# Fitting a minibinder to a Nocardioides DUF4919 protein

The binder covers a mostly helical surface of a DUF4919 domain-containing protein from Nocardioides, where nonpolar side chains lie alongside arginine, lysine and acidic residues.

Target sequence: MTTYADLVTAYLDDPGPETLGPLRRAVRGSAGFTPDLDLDSVDRLLAAGSYAATAAELKRAMPGAIFSPSAHLRMATALAGSGDDRAAARERQVARAALRSIRSTGDGSEQHPWSVLRINDEYDMLRALDKVRDRQDLVETGGRRLDRLTCTDGTVVHFDATSFA

Starting minibinder, 80 residues: MSLLERLKAFKDSLDPENITEEQVEEFIDLLDEADEKNPALGFHFPTQLGYDHSVEEIMEVDGDDLIGFLKTMIRTFERQ

Backbone model:
Amino acid sequence: MTTYADLVTAYLDDPGPETLGPLRRAVRGSAGFTPDLDLDSVDRLLAAGSYAATAAELKRAMPGAIFSPSAHLRMATALAGSGDDRAAARERQVARAALRSIRSTGDGSEQHPWSVLRINDEYDMLRALDKVRDRQDLVETGGRRLDRLTCTDGTVVHFDATSFA
Amino acid sequence: MSLLERLKAFKDSLDPENITEEQVEEFIDLLDEADEKNPALGFHFPTQLGYDHSVEEIMEVDGDDLIGFLKTMIRTFERQ
């Protein structure tokens, strides 16, 4: 029987589409996974300085949110606010690892779009590229569904939206 | 000694039925160092080790699982 831990181990041993795909499927089927990660409640808790409550809410979203850079960055803020700077630094690095996993799925072109678990991950990727979204279009071509994000500087990137539909 | 050599020596020193608090403290130090080098190890945390790597949380982990996690870390760094 293949467990979530086995899938993480396989990904760490040989990062790539053959190990990332099964891990992502397990994350989609896990407790706490939602395609619409709700960060509004977390952001209200952070604004109120309620760091323990923030961490608790984010823990309940795991492992479903384990590949969300947004979730890990909020956890890092909560941990730093609680005085645990080492744990906060770890969470920021996990957020970067989650972004690298998205980067590994393509190059953002129409031909090799990036693949994500949820729409918010697309916005996390734009933030990592230091881009601001101007327009978002759904493009259907060749049996594929792509989110085309046009940025304010004219940059255009594509994400595979087939699994969202 | 390299991190990889220290991980191997530490794993070989453990008795999974008799892991001490001092050994857990050493494990946490090694894990923190490993996380700095490969943050993707953090994908295990919510299911295996707890978020804050506290002695209290790690002491609750089954010794066989702790050794299994050490094996994963070792394999990860052997490929580098």

Every complex here is a computed model, and every binding outcome is a prediction, not a measurement. Each mutant is made from, and compared with, the parent sequence, meaning the best design so far. Residues belong to the binder unless assigned to the target.

## Mutant 1: L41E/F43L

Problem: Might L41E/F43L be expected to bind the target more poorly?

Solution: Yes, poorer binding is expected. In the parent's helix 3, L41 touches target L12, while F43 nestles among target V8, Y11, F67, V94, A97 and A98. The mutant cannot be placed reliably. Either adding a charge or removing the ring could spoil this nonpolar fit.

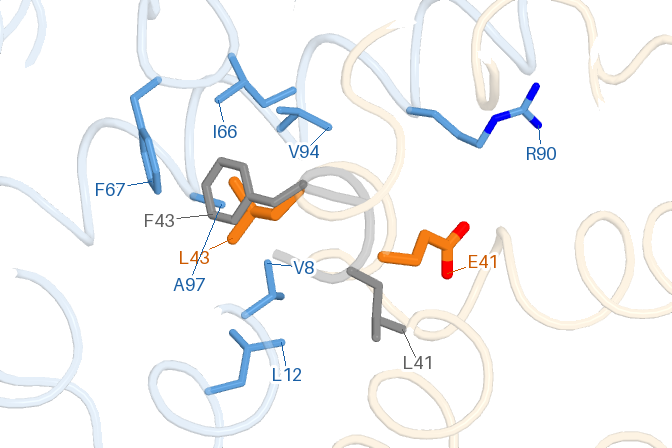
L41E/F43L near target L12, F67 and V94, with old side chains gray, new ones orange and target residues blue. In every panel, a dashed line is a polar contact in that particular model; the text goes by what most predictions agree on, which may be fewer bonds.

## Mutant 2: D29F/R79I

Problem: With D29F/R79I, does the binder become less sticky toward the target?

Solution: Yes, it is predicted to be less sticky. D29 in helix 2 only grazes target R86, but R79 in helix 5 hydrogen-bonds to the backbone of target D13. Isoleucine's side chain cannot do that, although the mutant's placement is uncertain and either mutation may be responsible.

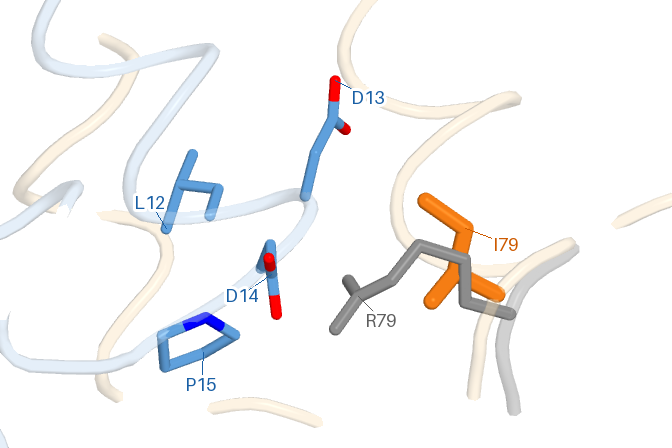
R79I near target L12 and D13, overlaid on the parent's pose.

## Mutant 3: D35E/L41Y

Problem: What happens to binding when the binder carries D35E/L41Y?

Solution: Predicted binding deteriorates. D35 in helix 2 forms a salt bridge, a pairing of opposite charges, with target R90, and L41 meets target L12. Both replacements are larger and may fit poorly, but no dependable complex emerges to show how.

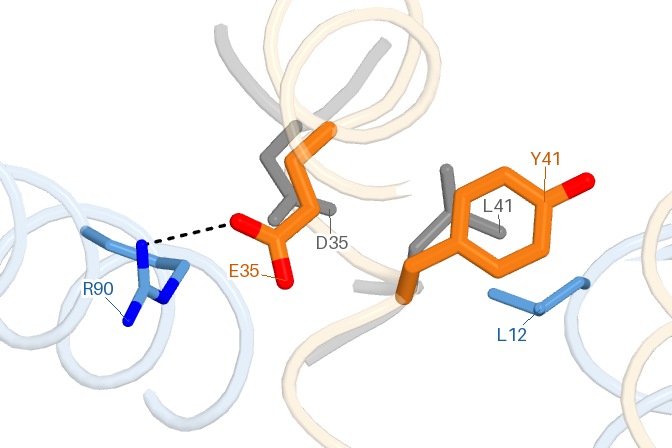
D35E/L41Y beside target R90 and L12.

## Mutant 4: D32E

Problem: True or false: D32E would outperform the parent sequence in binding the target.

Solution: False, it is predicted to underperform. D32 in helix 2 bridges target R86 and R90, whereas the mutant has no clear binding arrangement. Glutamate keeps the charge but adds a methylene group, suggesting that reach matters here.

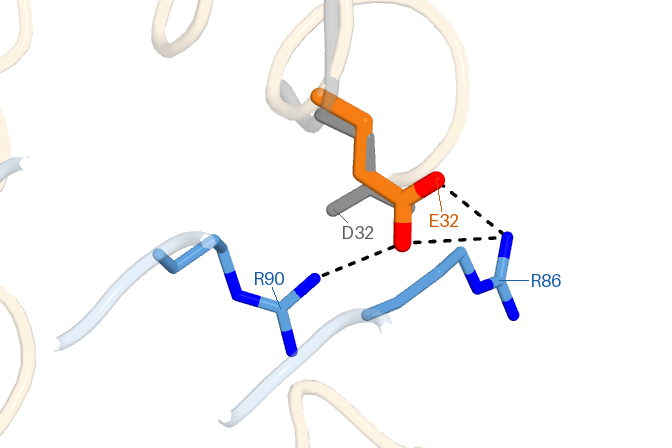
D32E with target R86 and R90.

## Mutant 5: D32Q

Problem: Is D32Q likely to make the binder stickier?

Solution: No, it is predicted to be less sticky. The geometry is again unresolved. Glutamine is both longer than aspartate and neutral, so it presumably makes a poor partner for the two target arginines. The starting design remains the parent sequence.

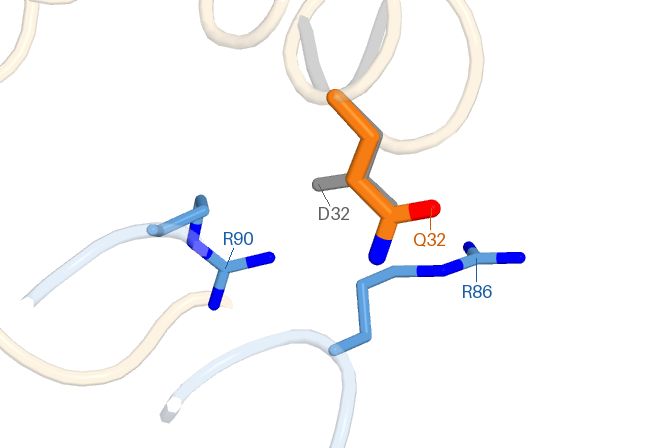
D32Q near target R86 and R90, superimposed on the parent's pose.

## Mutant 6: H44T

Problem: What happens to affinity when H44T is introduced?

Solution: Predicted affinity rises sharply, and H44T joins the parent sequence. In helix 3, histidine touches target A5 and V8; threonine keeps only the latter contact. A smaller side chain may let the binder settle better against this target helix. Elsewhere, L31 reaches target R90 and Y51 hydrogen-bonds to target H72, while hydrogen bonds from Y51 to target R90 and from T72 to target T9 disappear.

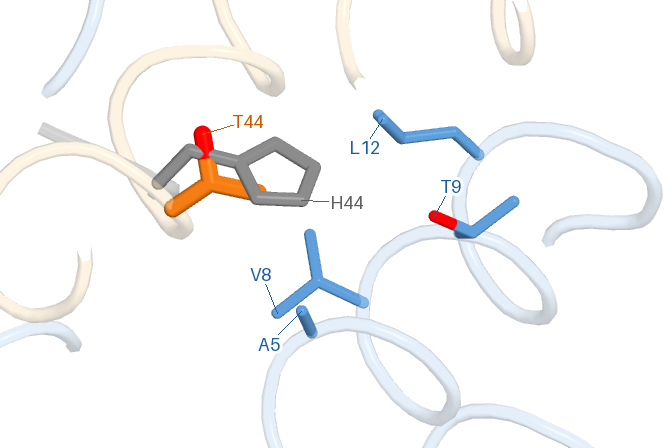
H44T beside target A5, V8, T9 and L12.

## Mutant 7: L31Q

Problem: Might L31Q be expected to bind more poorly?

Solution: Yes, far poorer binding is expected. L31 in helix 2 now lies against target R90. Arginine has a hydrocarbon stem beneath its charged tip, which may suit leucine better than polar glutamine, though the mutant yields no trustworthy complex to confirm this.

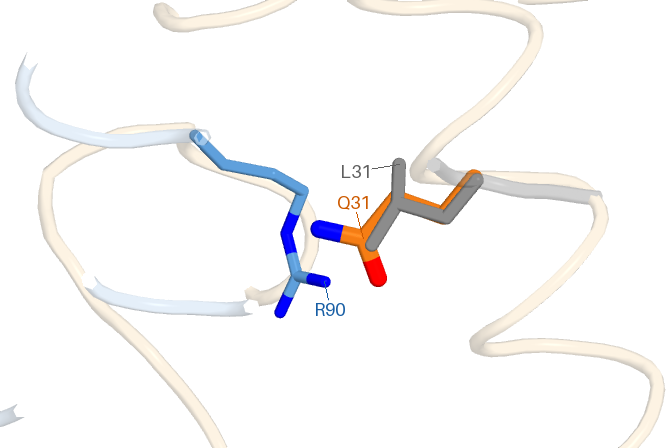
L31Q beside target R90, overlaid on the parent's pose.

## Mutant 8: D32L/E57R

Problem: Can you tell whether D32L/E57R makes the binder less sticky?

Solution: It is predicted to be much less sticky. In the parent, D32 pairs with target R86 and R90, and E57 in helix 4 pairs with target K59. The mutant's position is uncertain, but it lacks both acids, and R57 could repel the target lysine. The two effects cannot be separated.

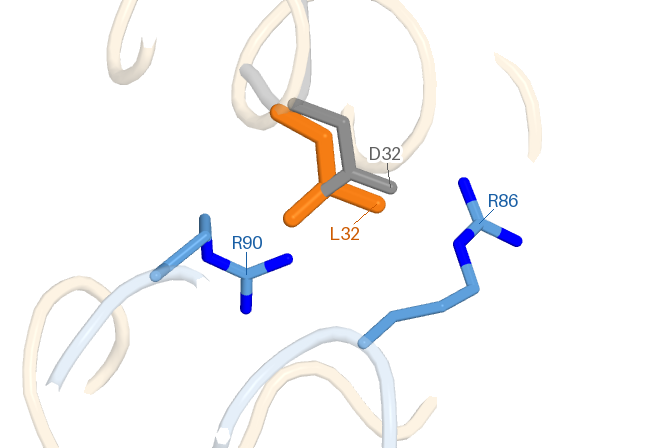
D32L near target R86 and R90, placed in the parent's pose.

## Mutant 9: P46Y

Problem: What happens to binding when the binder carries P46Y?

Solution: Predicted binding improves, and P46Y is carried forward. Proline in helix 3 touches target M62 and I66, whereas tyrosine meets target M62 and P63. The aromatic ring may cover this loop better, and removing proline may ease the helix. H53 also gains contact with target E91, and R75 forms a salt bridge with target D13.

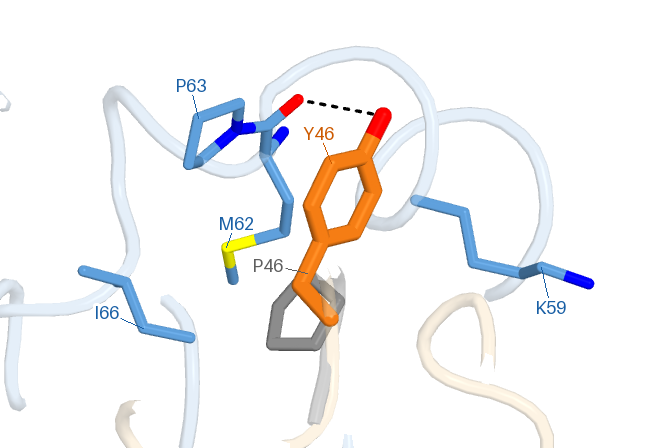
P46Y among target K59, M62, P63 and I66.

## Mutant 10: D29K

Problem: True or false: D29K would outperform the parent sequence.

Solution: False, it is expected to bind less well. In this parent, D29 forms a salt bridge with target R86, which lysine merely brushes. Reversing the charge probably costs more than new contacts elsewhere, such as F43 with target I66, can repay.

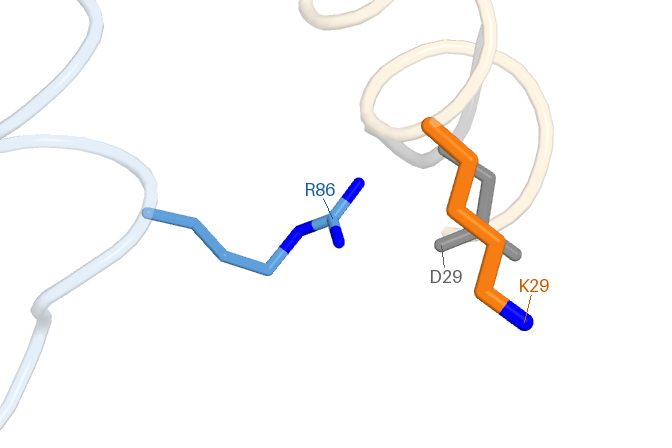
D29K next to target R86.

## Mutant 11: T47L/D52P

Problem: Is T47L/D52P likely to make the binder stickier?

Solution: Yes, it is predicted to be far stickier, and both mutations enter the parent sequence. Position 47 in helix 3 exchanges target Y4 for target V8 and I66, natural partners for leucine. In the following loop, proline gives up the salt bridge from D52 to target K59 but may stiffen the backbone. A40 also gains contact with target Y11 and L12. Neither mutation can be credited alone.

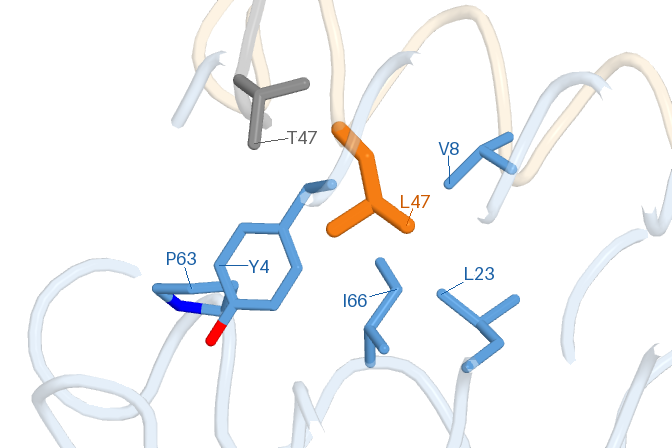
T47L among target Y4, V8, L23, P63 and I66.

## Mutant 12: Y51D

Problem: What happens to affinity when Y51D is introduced?

Solution: Computed affinity falls steeply. From its loop, Y51 rests against target K59, M62, H72, M75 and E91, with hydrogen bonds to target K59 and E91. The mutant finds no convincing fit. Aspartate is probably too small for this site and may be repelled by target E91.

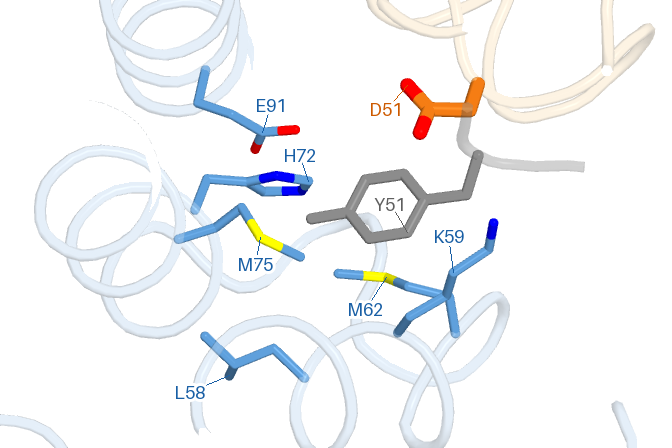
Y51D among target K59, M62, H72, M75 and E91.

## Mutant 13: F45E/Y51E

Problem: Might F45E/Y51E be expected to bind more poorly?

Solution: Yes, much poorer binding is expected. F45 in helix 3 leans on target R90, while E45 makes no lasting contact. E51 retains only a backbone hydrogen bond to target K59, and A40 and L41 lose touch with target L12. Losing the tyrosine ring again looks costly, though F45E may contribute.

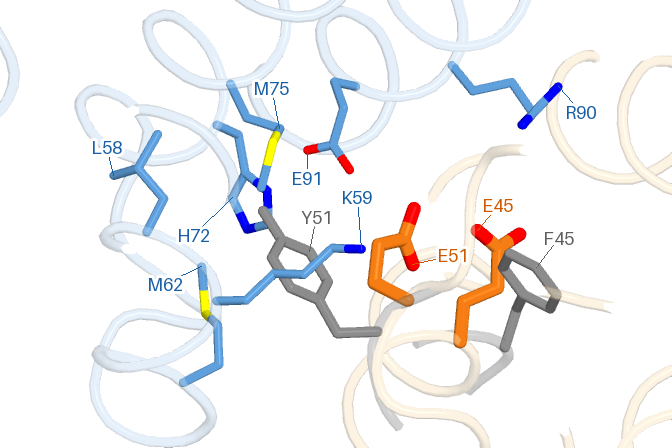
F45E/Y51E near target K59, M62, H72, R90 and E91.

## Mutant 14: D35I

Problem: With D35I, does the binder become less sticky?

Solution: No, it is predicted to be about equally sticky, and the parent stays. By now D35 only skims target Q93. Isoleucine rests against target R90 and Q93, but A40 and F43 lose target Y11, and T44 loses target L12. These changes may cancel.

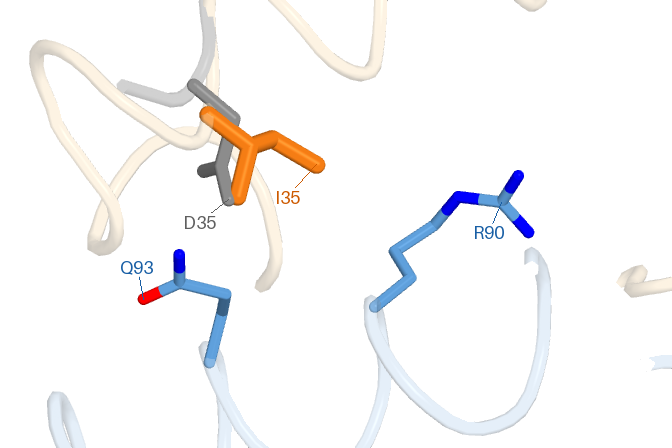
D35I beside target R90 and Q93.

## Mutant 15: Y51D/H53E

Problem: What happens to binding when the binder carries Y51D/H53E?

Solution: Predicted binding deteriorates greatly. The loop residue H53 hydrogen-bonds to target K59 and E91 and touches target M75 and L79. Two new acids near target E91 seem unfavorable, although the mutant's contacts cannot be assigned. Since Y51D alone is already very damaging, the effect of H53E remains unknown.

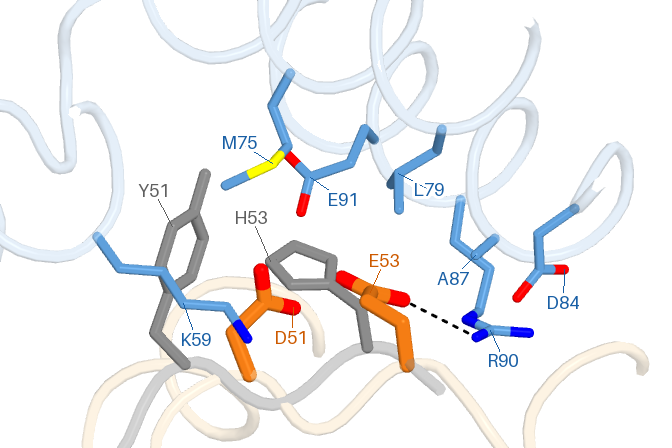
Y51D/H53E near target K59, M75, L79 and E91.

## Mutant 16: T44V

Problem: True or false: T44V would outperform the parent sequence.

Solution: False, the two roughly tie in predicted binding, so T44 stays. Valine resembles threonine in shape and touches the same target residues, V8 and L12, suggesting that the hydroxyl is dispensable. A new hydrogen bond from N38 to the backbone of target L12 brings no evident advantage.

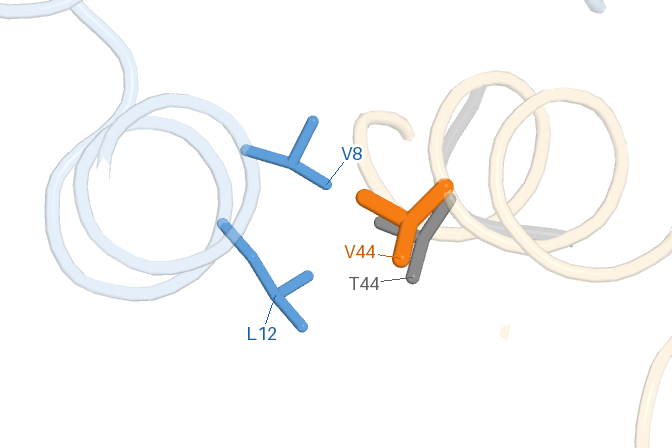
T44V beside target V8 and L12.

## Mutant 17: T44S

Problem: Is T44S likely to make the binder stickier?

Solution: No, predicted binding is about unchanged, and the parent is kept. Serine touches target V8 but not target L12. A40 and L47 lose some packing, while D35 gains a salt bridge with target R90. With serine, valine and threonine performing alike, their shared advantage may simply be that they are smaller than histidine.

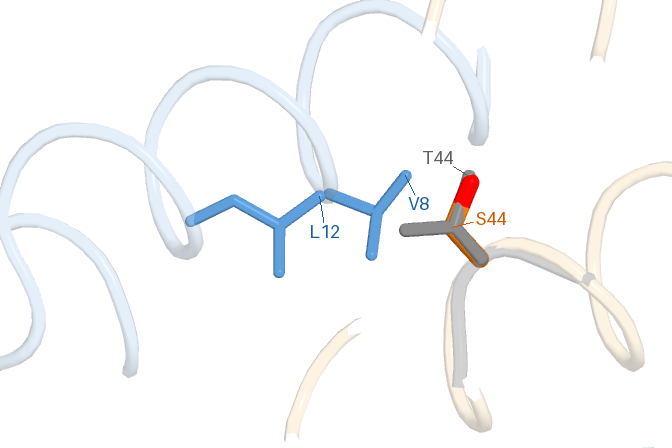
T44S beside target V8 and L12.

## What this target wants from a binder

The best design carries H44T/P46Y/T47L/D52P and is predicted to bind far better than the start, with a confidently modeled interface.

Final sequence: MSLLERLKAFKDSLDPENITEEQVEEFIDLLDEADEKNPALGFTFYLQLGYPHSVEEIMEVDGDDLIGFLKTMIRTFERQ

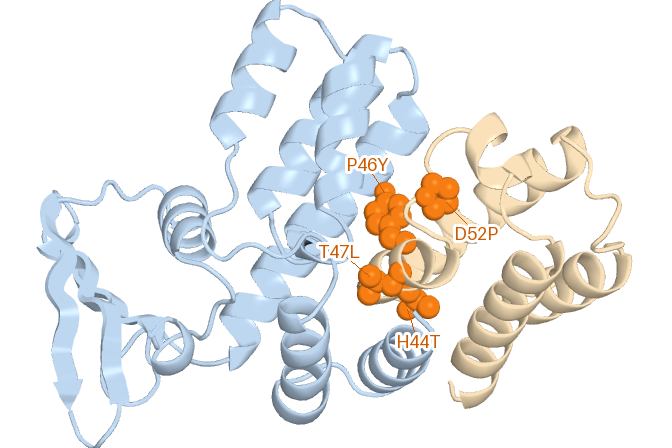
The final complex, with the target pale blue, the binder pale orange and side chains that differ from the start as orange spheres.

The predictions favor a largely nonpolar face on helix 3. F43 sits among target Y11, I66, F67, V94, A97 and A98, L41 covers target L12, and L47 spans target V8 and I66, although these positions are varied only in double mutants. Position 44 suits a small side chain, polar or not. Position 46 prefers tyrosine to proline; in the final model it touches target I66, H72 and V94 and hydrogen-bonds to target E91.

In the following loop, the models favor tyrosine at 51, accompanied in the best design by P52 and H53. Along helix 2, they favor aspartate at 29 and 32 opposite the target's arginines, and leucine at 31 against target R90. Position 35 accepts either aspartate or isoleucine.

The predictions argue against an acid at 51, histidine at 44, glutamine at 31, lysine at 29, and a longer or neutral replacement at 32, where even glutamate falls short of aspartate.